Q: What is the starting design, and how does it sit on its target?

A: The target is a group-specific protein from Bacillales: MKVESEKALRVKSLSQDILEHLMEDSTSYNHEDLKHVIEMLSRSVSDLATLYTDRECDHETALKGTISKMRISYNVLQYKETSKLVRKQDKYHPQP

The binder is a nanobody: QVQLVESGGGLAKPGGSLRLSCVATGTIDEFSLLGWYRQAPGKDRELVAEIFGDDFTRYADSVKGRFTISRDDAKNAVYLQMSDLKSEDTAVYYCNIKKLDEDDPYLEFIGYWGQGTRVTVSS

Backbone model:
């Protein structure tokens, strides 16, 4: 397994998380949030296509960018379910 | 470890302007999500604006057209330009930076918060 394979598995896992969230019956999203998510995911698909088509592409940078955009997308979709997201973000470092 | 120093808060009149600044002690990069949140007395903290990369911004409906978020990665800084201030903008404003945790095999975001800067809008 290559190091790139590990990040690609994270992208796959995030894709599954987003789909599972959307399949739940909590579907009250505002238009601007959905537009933002669609844009982020569309750019993520473009990044992945570039990895496939451009052998000189910086795979590390492209996968990190993809993961960041997909995490932002997932966070936007989970706004109304902040309790689950808070547990994943308990590494916050508040000022004293 | 990232520490955030906010500045630029203060007293303003309705219709006035303020510019908030947040400078980080760590490196801000293109994979970081930067934001401003606010908390009015007795209310929950709410998103005001966030920015990812150069051109992905999101604003609360209540501030669209009046507030602008920007970033300067060379200075490790994020800014909030506040114009046409209203009394309902009175709150403590917090800078937030989310970075990918490179040591986490799941690559979760680590979030950092400033201590806040107070903005008071009153006539």
């Amino acid at each position: 397994m290559k190091v790139e394979s590990e990040k690609a598995l994270r992208v796959k896992s995030l894709s599954q998380d987003i789909l599972e969230h959307l399949m739940e019956d909590s579907t009250s999203y505002n238009h601007e949030d959905l537009k933002h998510v669609i844009e982020m995911l569309s750019r993520s698909v473009s990044d992945l296509a570039t990895l496939y088509t451009d052998r000189e592409c910086d795979h590390e940078t492209a996968l990190k960018g993809t993961i960041s955009k997909m995490r932002i997308s997932y966070n936007v979709l989970q706004y109304k379910e902040t309790s689950k997201l808070v547990r994943k973000q308990d590494k916050y470092h508040p000022q004293p | 470890q990232v520490q955030l120093v906010e500045s630029g808060g203060g007293l303003a009149k309705p219709g006035g302007s303020l510019r908030l600044s947040c400078v980080a002690t760590g490196t801000i990069d293109e994979f970081s999500l930067l934001g401003w949140y606010r908390q009015a007395p007795g209310k929950d903290r709410e998103l005001v604006a966030e920015i990812f990369g150069d051109d992905f911004t999101r604003y609360a409906d209540s501030v669209k057209g009046r507030f602008t978020i920007s970033r300067d990665d060379a200075k490790n800084a994020v800014y909030l330009q506040m114009s046409d201030l209203k009394s309902e903008d009175t709150a403590v404003y917090y800078c937030n930076i989310k970075k990918l945790d490179e040591d986490d095999p799941y690559l979760e975001f680590i979030g950092y918060w400033g201590q806040g800067t107070r903005v008071t809008v009153s006539s």

Numbering is sequential along each chain, not by an antibody scheme. All structures and binding outcomes here are computed, and none comes from measurement.

The nanobody covers a mostly helical surface. In CDR1, Phe31 rests on target Thr61, Lys64 and Gly65. In CDR2, Phe52 and Phe56 flank target Met40, while Asp55 and Arg58 form salt bridges with target Arg43 and Asp33. CDR3 runs past target Lys7, Arg10 and Arg71. Each design is compared with the reference, the best so far.

Q: What does F31H+R58Y+D101Q+F109V do?

A: Predicted affinity decreases sharply, and no reliable pose emerges. The replacements alter Phe31, remove Arg58's charge and shrink CDR3's Phe109, which lay on target Ser68, Arg71 and Ile72. Binder Asp101 had no steady contact. No single replacement can be blamed.

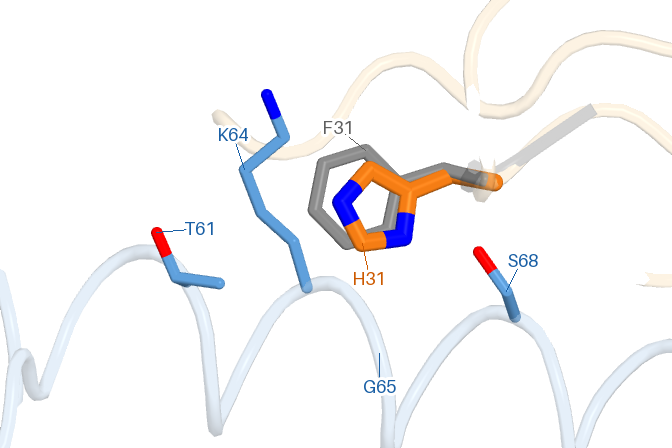
F31H on the earlier pose near target Thr61, Lys64, Gly65 and Ser68, with the old side chain gray, the new orange and target residues blue. The close-ups each come from a single predicted structure, whose polar contacts are dashed; the discussion ignores those that don't recur across predictions.

Q: And F56S+D101L+E108Q+G111R?

A: It is predicted to bind worse, with an uncertain pose. Losing Phe56's ring or Glu108's salt bridge to target Arg71 could explain this, though CDR3 positions 101 and 111, previously peripheral, change too.

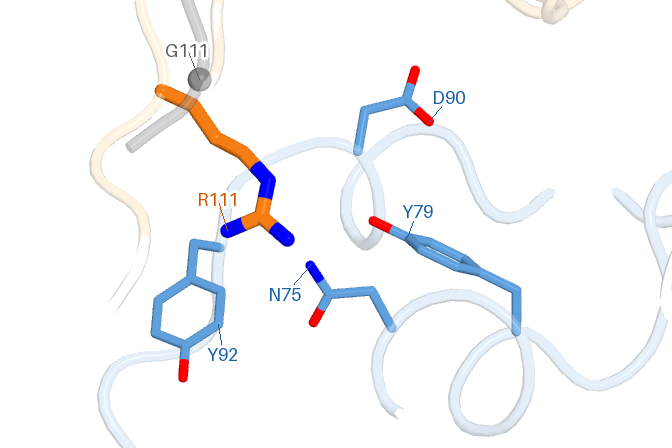
G111R with target Asn75, Tyr79, Asp90 and Tyr92.

Q: What about D104E in CDR3?

A: Predicted affinity is about the same. The pose shifts, but neither acid holds a steady contact.

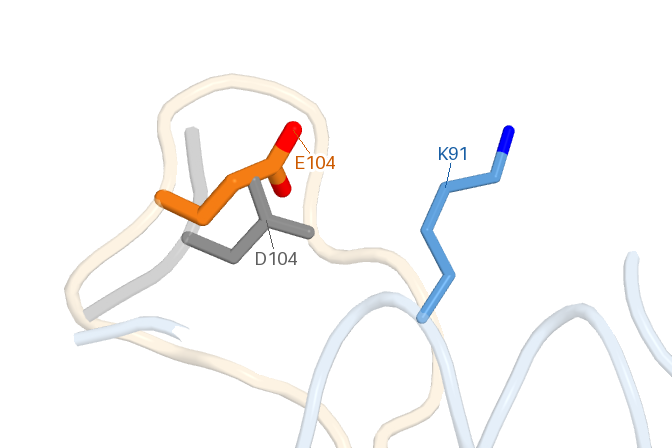
D104E with target Lys91.

Q: How does I110V fare?

A: The predicted effect is neutral. This CDR3 isoleucine only grazed target Tyr92, so valine has little to lose.

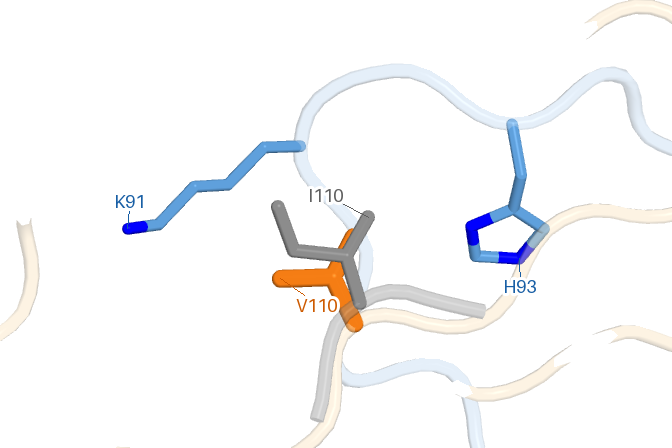
I110V with target Lys91 and His93.

Q: What happens with D55H in CDR2?

A: Predicted affinity increases, and this becomes the reference. The salt bridge to target Arg43 disappears, histidine finds no steady partner, and binder Glu108 loses its bridge to target Arg71 as the pose shifts. The contacts do not explain the gain.

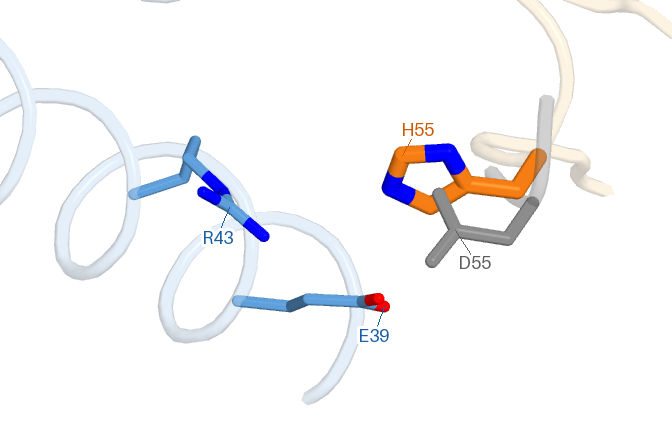
D55H with target Glu39 and Arg43.

Q: And F56W, next door?

A: The predicted effect is positive, so Trp56 is kept. Phenylalanine lay against target Glu39, Met40, Arg43 and Lys69. Tryptophan retains Glu39 and Met40, reaches His36, Ile72 and Val76, and hydrogen-bonds to His36's backbone. Its larger ring, with an NH donor, probably suits this largely nonpolar patch.

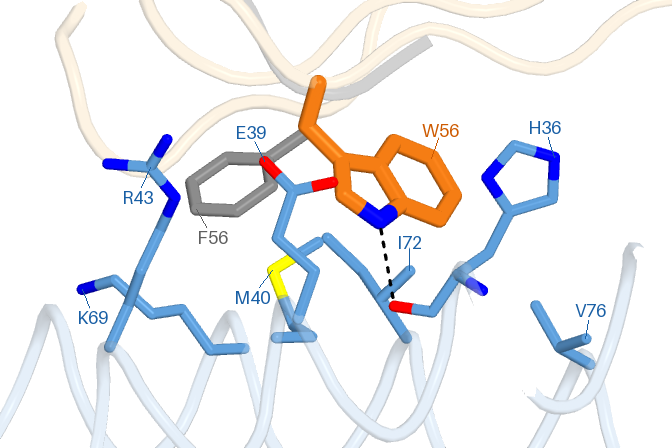
F56W with target His36, Glu39, Met40, Ile72 and Val76.

Q: What does L100M do in CDR3?

A: It is inferior by the score, and leucine stays. Methionine keeps the contact with target Lys64 and adds Ile67, so the contacts leave the decline unexplained.

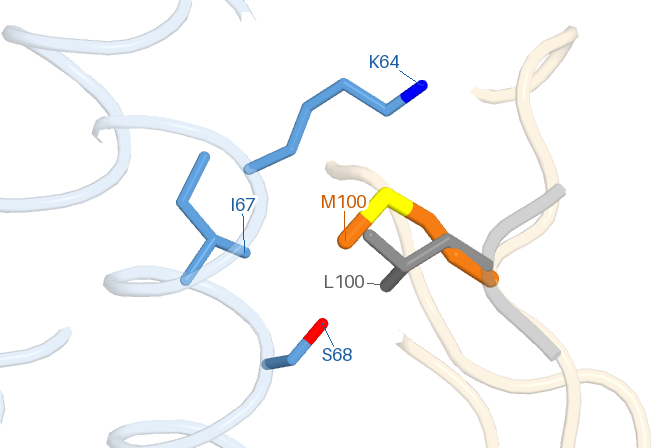
L100M with target Lys64, Ile67 and Ser68.

Q: What about H55Y+L100M+Y106D+L107F?

A: This design is predicted to bind better and becomes the reference. Tyr55 lies against target Arg43, which histidine only brushed, and Met100 again reaches Ile67. In CDR3, Asp106 makes a backbone hydrogen bond with target Arg10, while Phe107 adds Glu6 and Arg10 to leucine's contacts with Lys7 and Ile67. Both positions give up backbone bonds to target Arg71.

In the shifted pose, binder Glu102 and Glu108 gain salt bridges to target Lys7 and Arg10, and binder Thr57 gains a backbone bond to target His36. An acidic loop plausibly suits this basic patch, but the credit belongs to the combination.

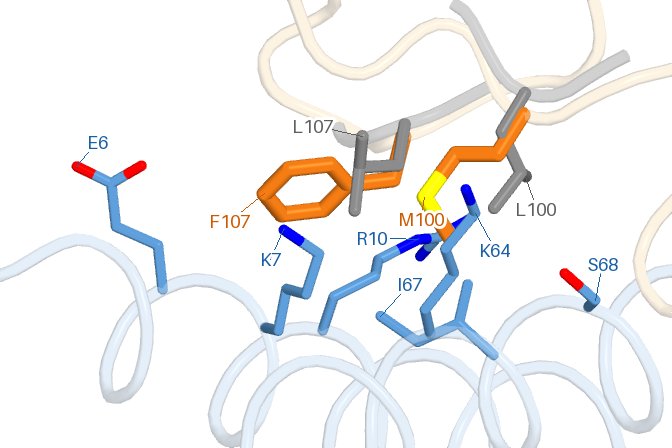
L107F and L100M with target Glu6, Lys7, Arg10, Lys64 and Ile67.

Q: How does R58L in CDR2 compare?

A: Predicted affinity is far lower. Arginine paired with target Asp33 and lay along His36 and Val76, whereas leucine makes no steady contact. Binder Trp56 and Thr57 also lose their bonds to His36, suggesting that the long, charged side chain anchors the loop.

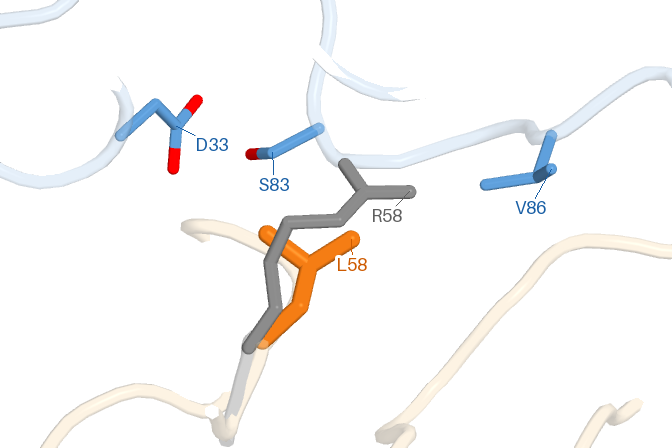
R58L, with the old binder laid onto the new pose, near target Asp33, Ser83 and Val86.

Q: And F31Y+Y55N+D106Y+F107L?

A: The predicted effect is strongly negative. Tyr31 loses target Thr61, and Asn55 hydrogen-bonds to Arg43 instead of packing against it. Binder positions 106 and 107 revert and regain their backbone bonds to target Arg71, but Glu102's bridge to Lys7 goes. Their separate contributions are unknown.

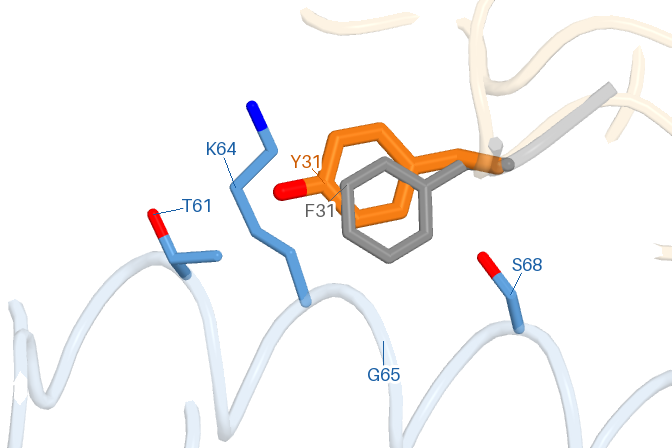
F31Y, with the old binder laid onto the new pose, near target Thr61, Lys64 and Gly65.

Q: What does W56F do?

A: Predicted affinity decreases. Phenylalanine still touches target His36, Met40 and Ile72, but loses Glu39, Val76 and the hydrogen bond. This agrees with the earlier comparison at this position.

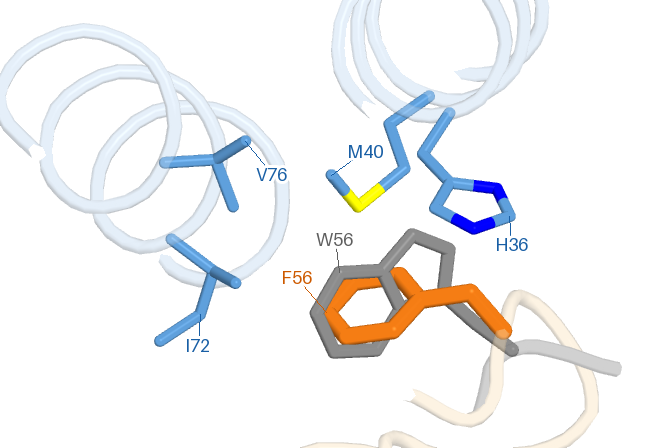
W56F, with the old binder laid onto the new pose, near target His36, Met40, Ile72 and Val76.

Q: What about F31V+F52W+D106I+F107Q?

A: It is predicted to bind much worse, and its placement is unreliable. Valine shrinks Phe31, tryptophan enlarges Phe52, and the CDR3 replacements remove an acid and a ring beside target Arg10. Any of these could contribute.

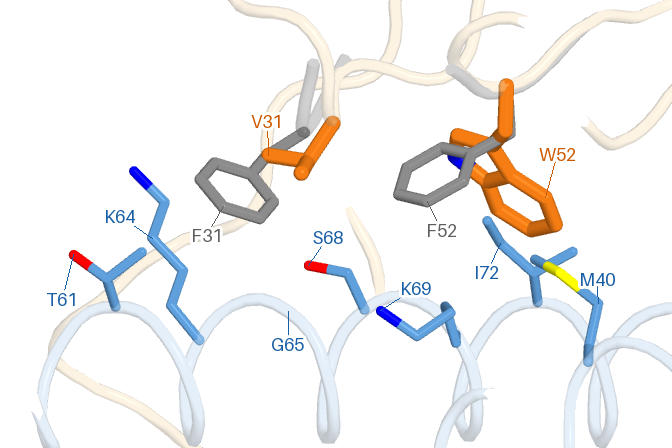
F52W and F31V on the earlier pose near target Met40, Thr61, Lys64, Ser68 and Ile72.

Q: And F107V?

A: Predicted affinity is lower. The CDR3 ring spanned target Glu6, Lys7, Arg10 and Ile67. Valine, probably too short to reach, keeps no steady contact in the shifted pose.

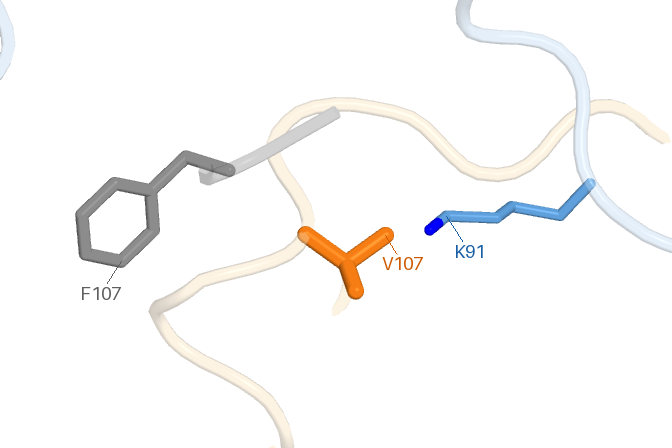
F107V, with the old binder laid onto the new pose, near target Lys91.

Q: How does L33F in CDR1 fare?

A: It is far inferior by the score. Phenylalanine keeps leucine's contact with target Ile72 and adds Leu85, but the pose moves, and binder Trp56 and Thr57 lose their bonds to target His36. The extra bulk may push CDR2 out of place.

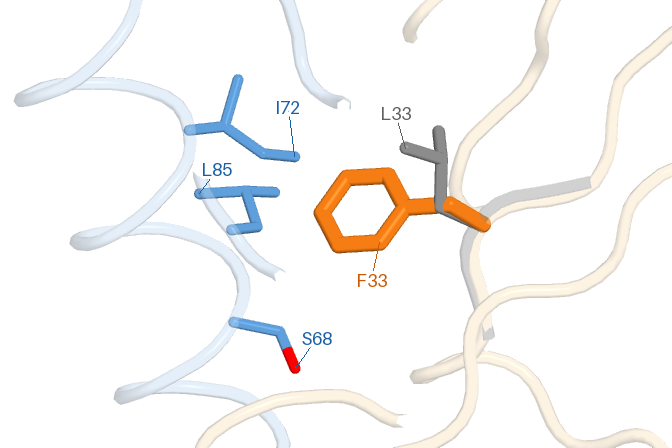
L33F, with the old binder laid onto the new pose, near target Ser68, Ile72 and Leu85.

Q: What happens with E108D in CDR3?

A: Predicted affinity is essentially unchanged, and the reference stands. The shorter acid keeps the salt bridge to target Arg71 but not Arg10, and binder Thr57 loses its bond to His36. Both losses appear tolerable.

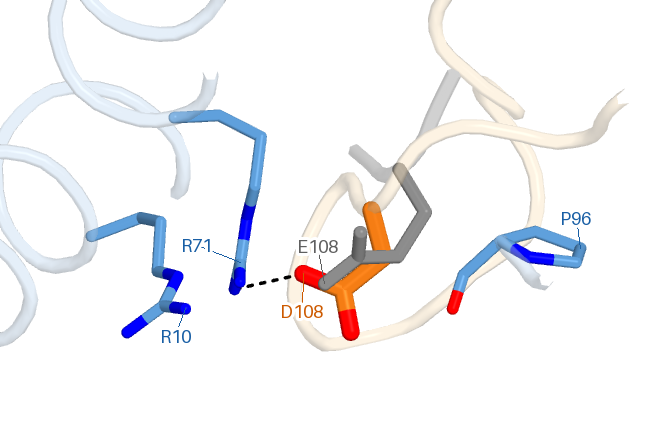
E108D with target Arg10, Arg71 and Pro96.

Q: And D29Y+E50G+F52N+Y55W?

A: Predicted affinity decreases greatly, with no trustworthy pose. Asp29 in CDR1 and Glu50 in CDR2 were marginal contacts, while Phe52 covered target Met40, Ser68, Lys69 and Ile72. Making it small and polar is a plausible cause, but is not separated from the rest, including the larger ring beside target Arg43.

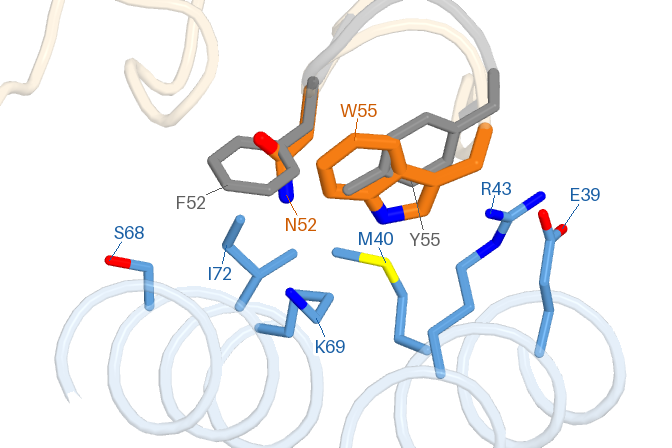
F52N and Y55W on the earlier pose near target Met40, Arg43, Lys69 and Ile72.

Q: What does F52A do?

A: The predicted effect is negative. Alanine only skims target Met40 and Ile72. Binder Tyr55 picks up contact with Met40, apparently without making up for the missing ring.

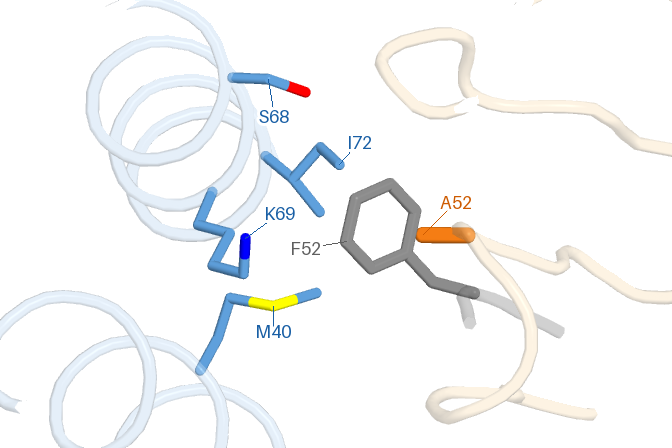
F52A with target Met40, Ser68, Lys69 and Ile72.

Q: Which design is best overall?

A: The one carrying D55Y+F56W+L100M+Y106D+L107F, which has a confidently modelled interface and is predicted to bind far better than the start: QVQLVESGGGLAKPGGSLRLSCVATGTIDEFSLLGWYRQAPGKDRELVAEIFGDYWTRYADSVKGRFTISRDDAKNAVYLQMSDLKSEDTAVYYCNIKKMDEDDPDFEFIGYWGQGTRVTVSS

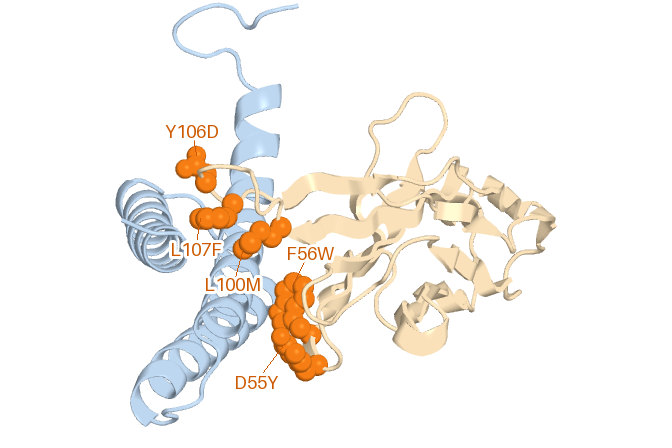
The final complex, with the target pale blue, the binder pale orange and side chains that differ from the start as orange spheres.

Q: What does this target want from a binder?

A: The predictions favor aromatic packing supported by matched charges. Single replacements support tryptophan at binder position 56 near target His36 and Met40, phenylalanine at 52 over Met40 and Ile72, arginine at 58 facing Asp33, leucine at 33 against Ile72, and phenylalanine at 107 across Lys7, Arg10 and Ile67.

Binder Phe31, Phe109 and the acidic Glu102 also sit in the interface but are never changed alone. Tyr55 and Asp106 have support only in combination, as does Met100, which by itself lowers predicted affinity. Position 108 accepts either acid, and 104 and 110 tolerate conservative replacements.

The predictions argue against shrinking the rings at 52, 56 or 107, enlarging Leu33 to phenylalanine, or exchanging Arg58 for a short nonpolar side chain.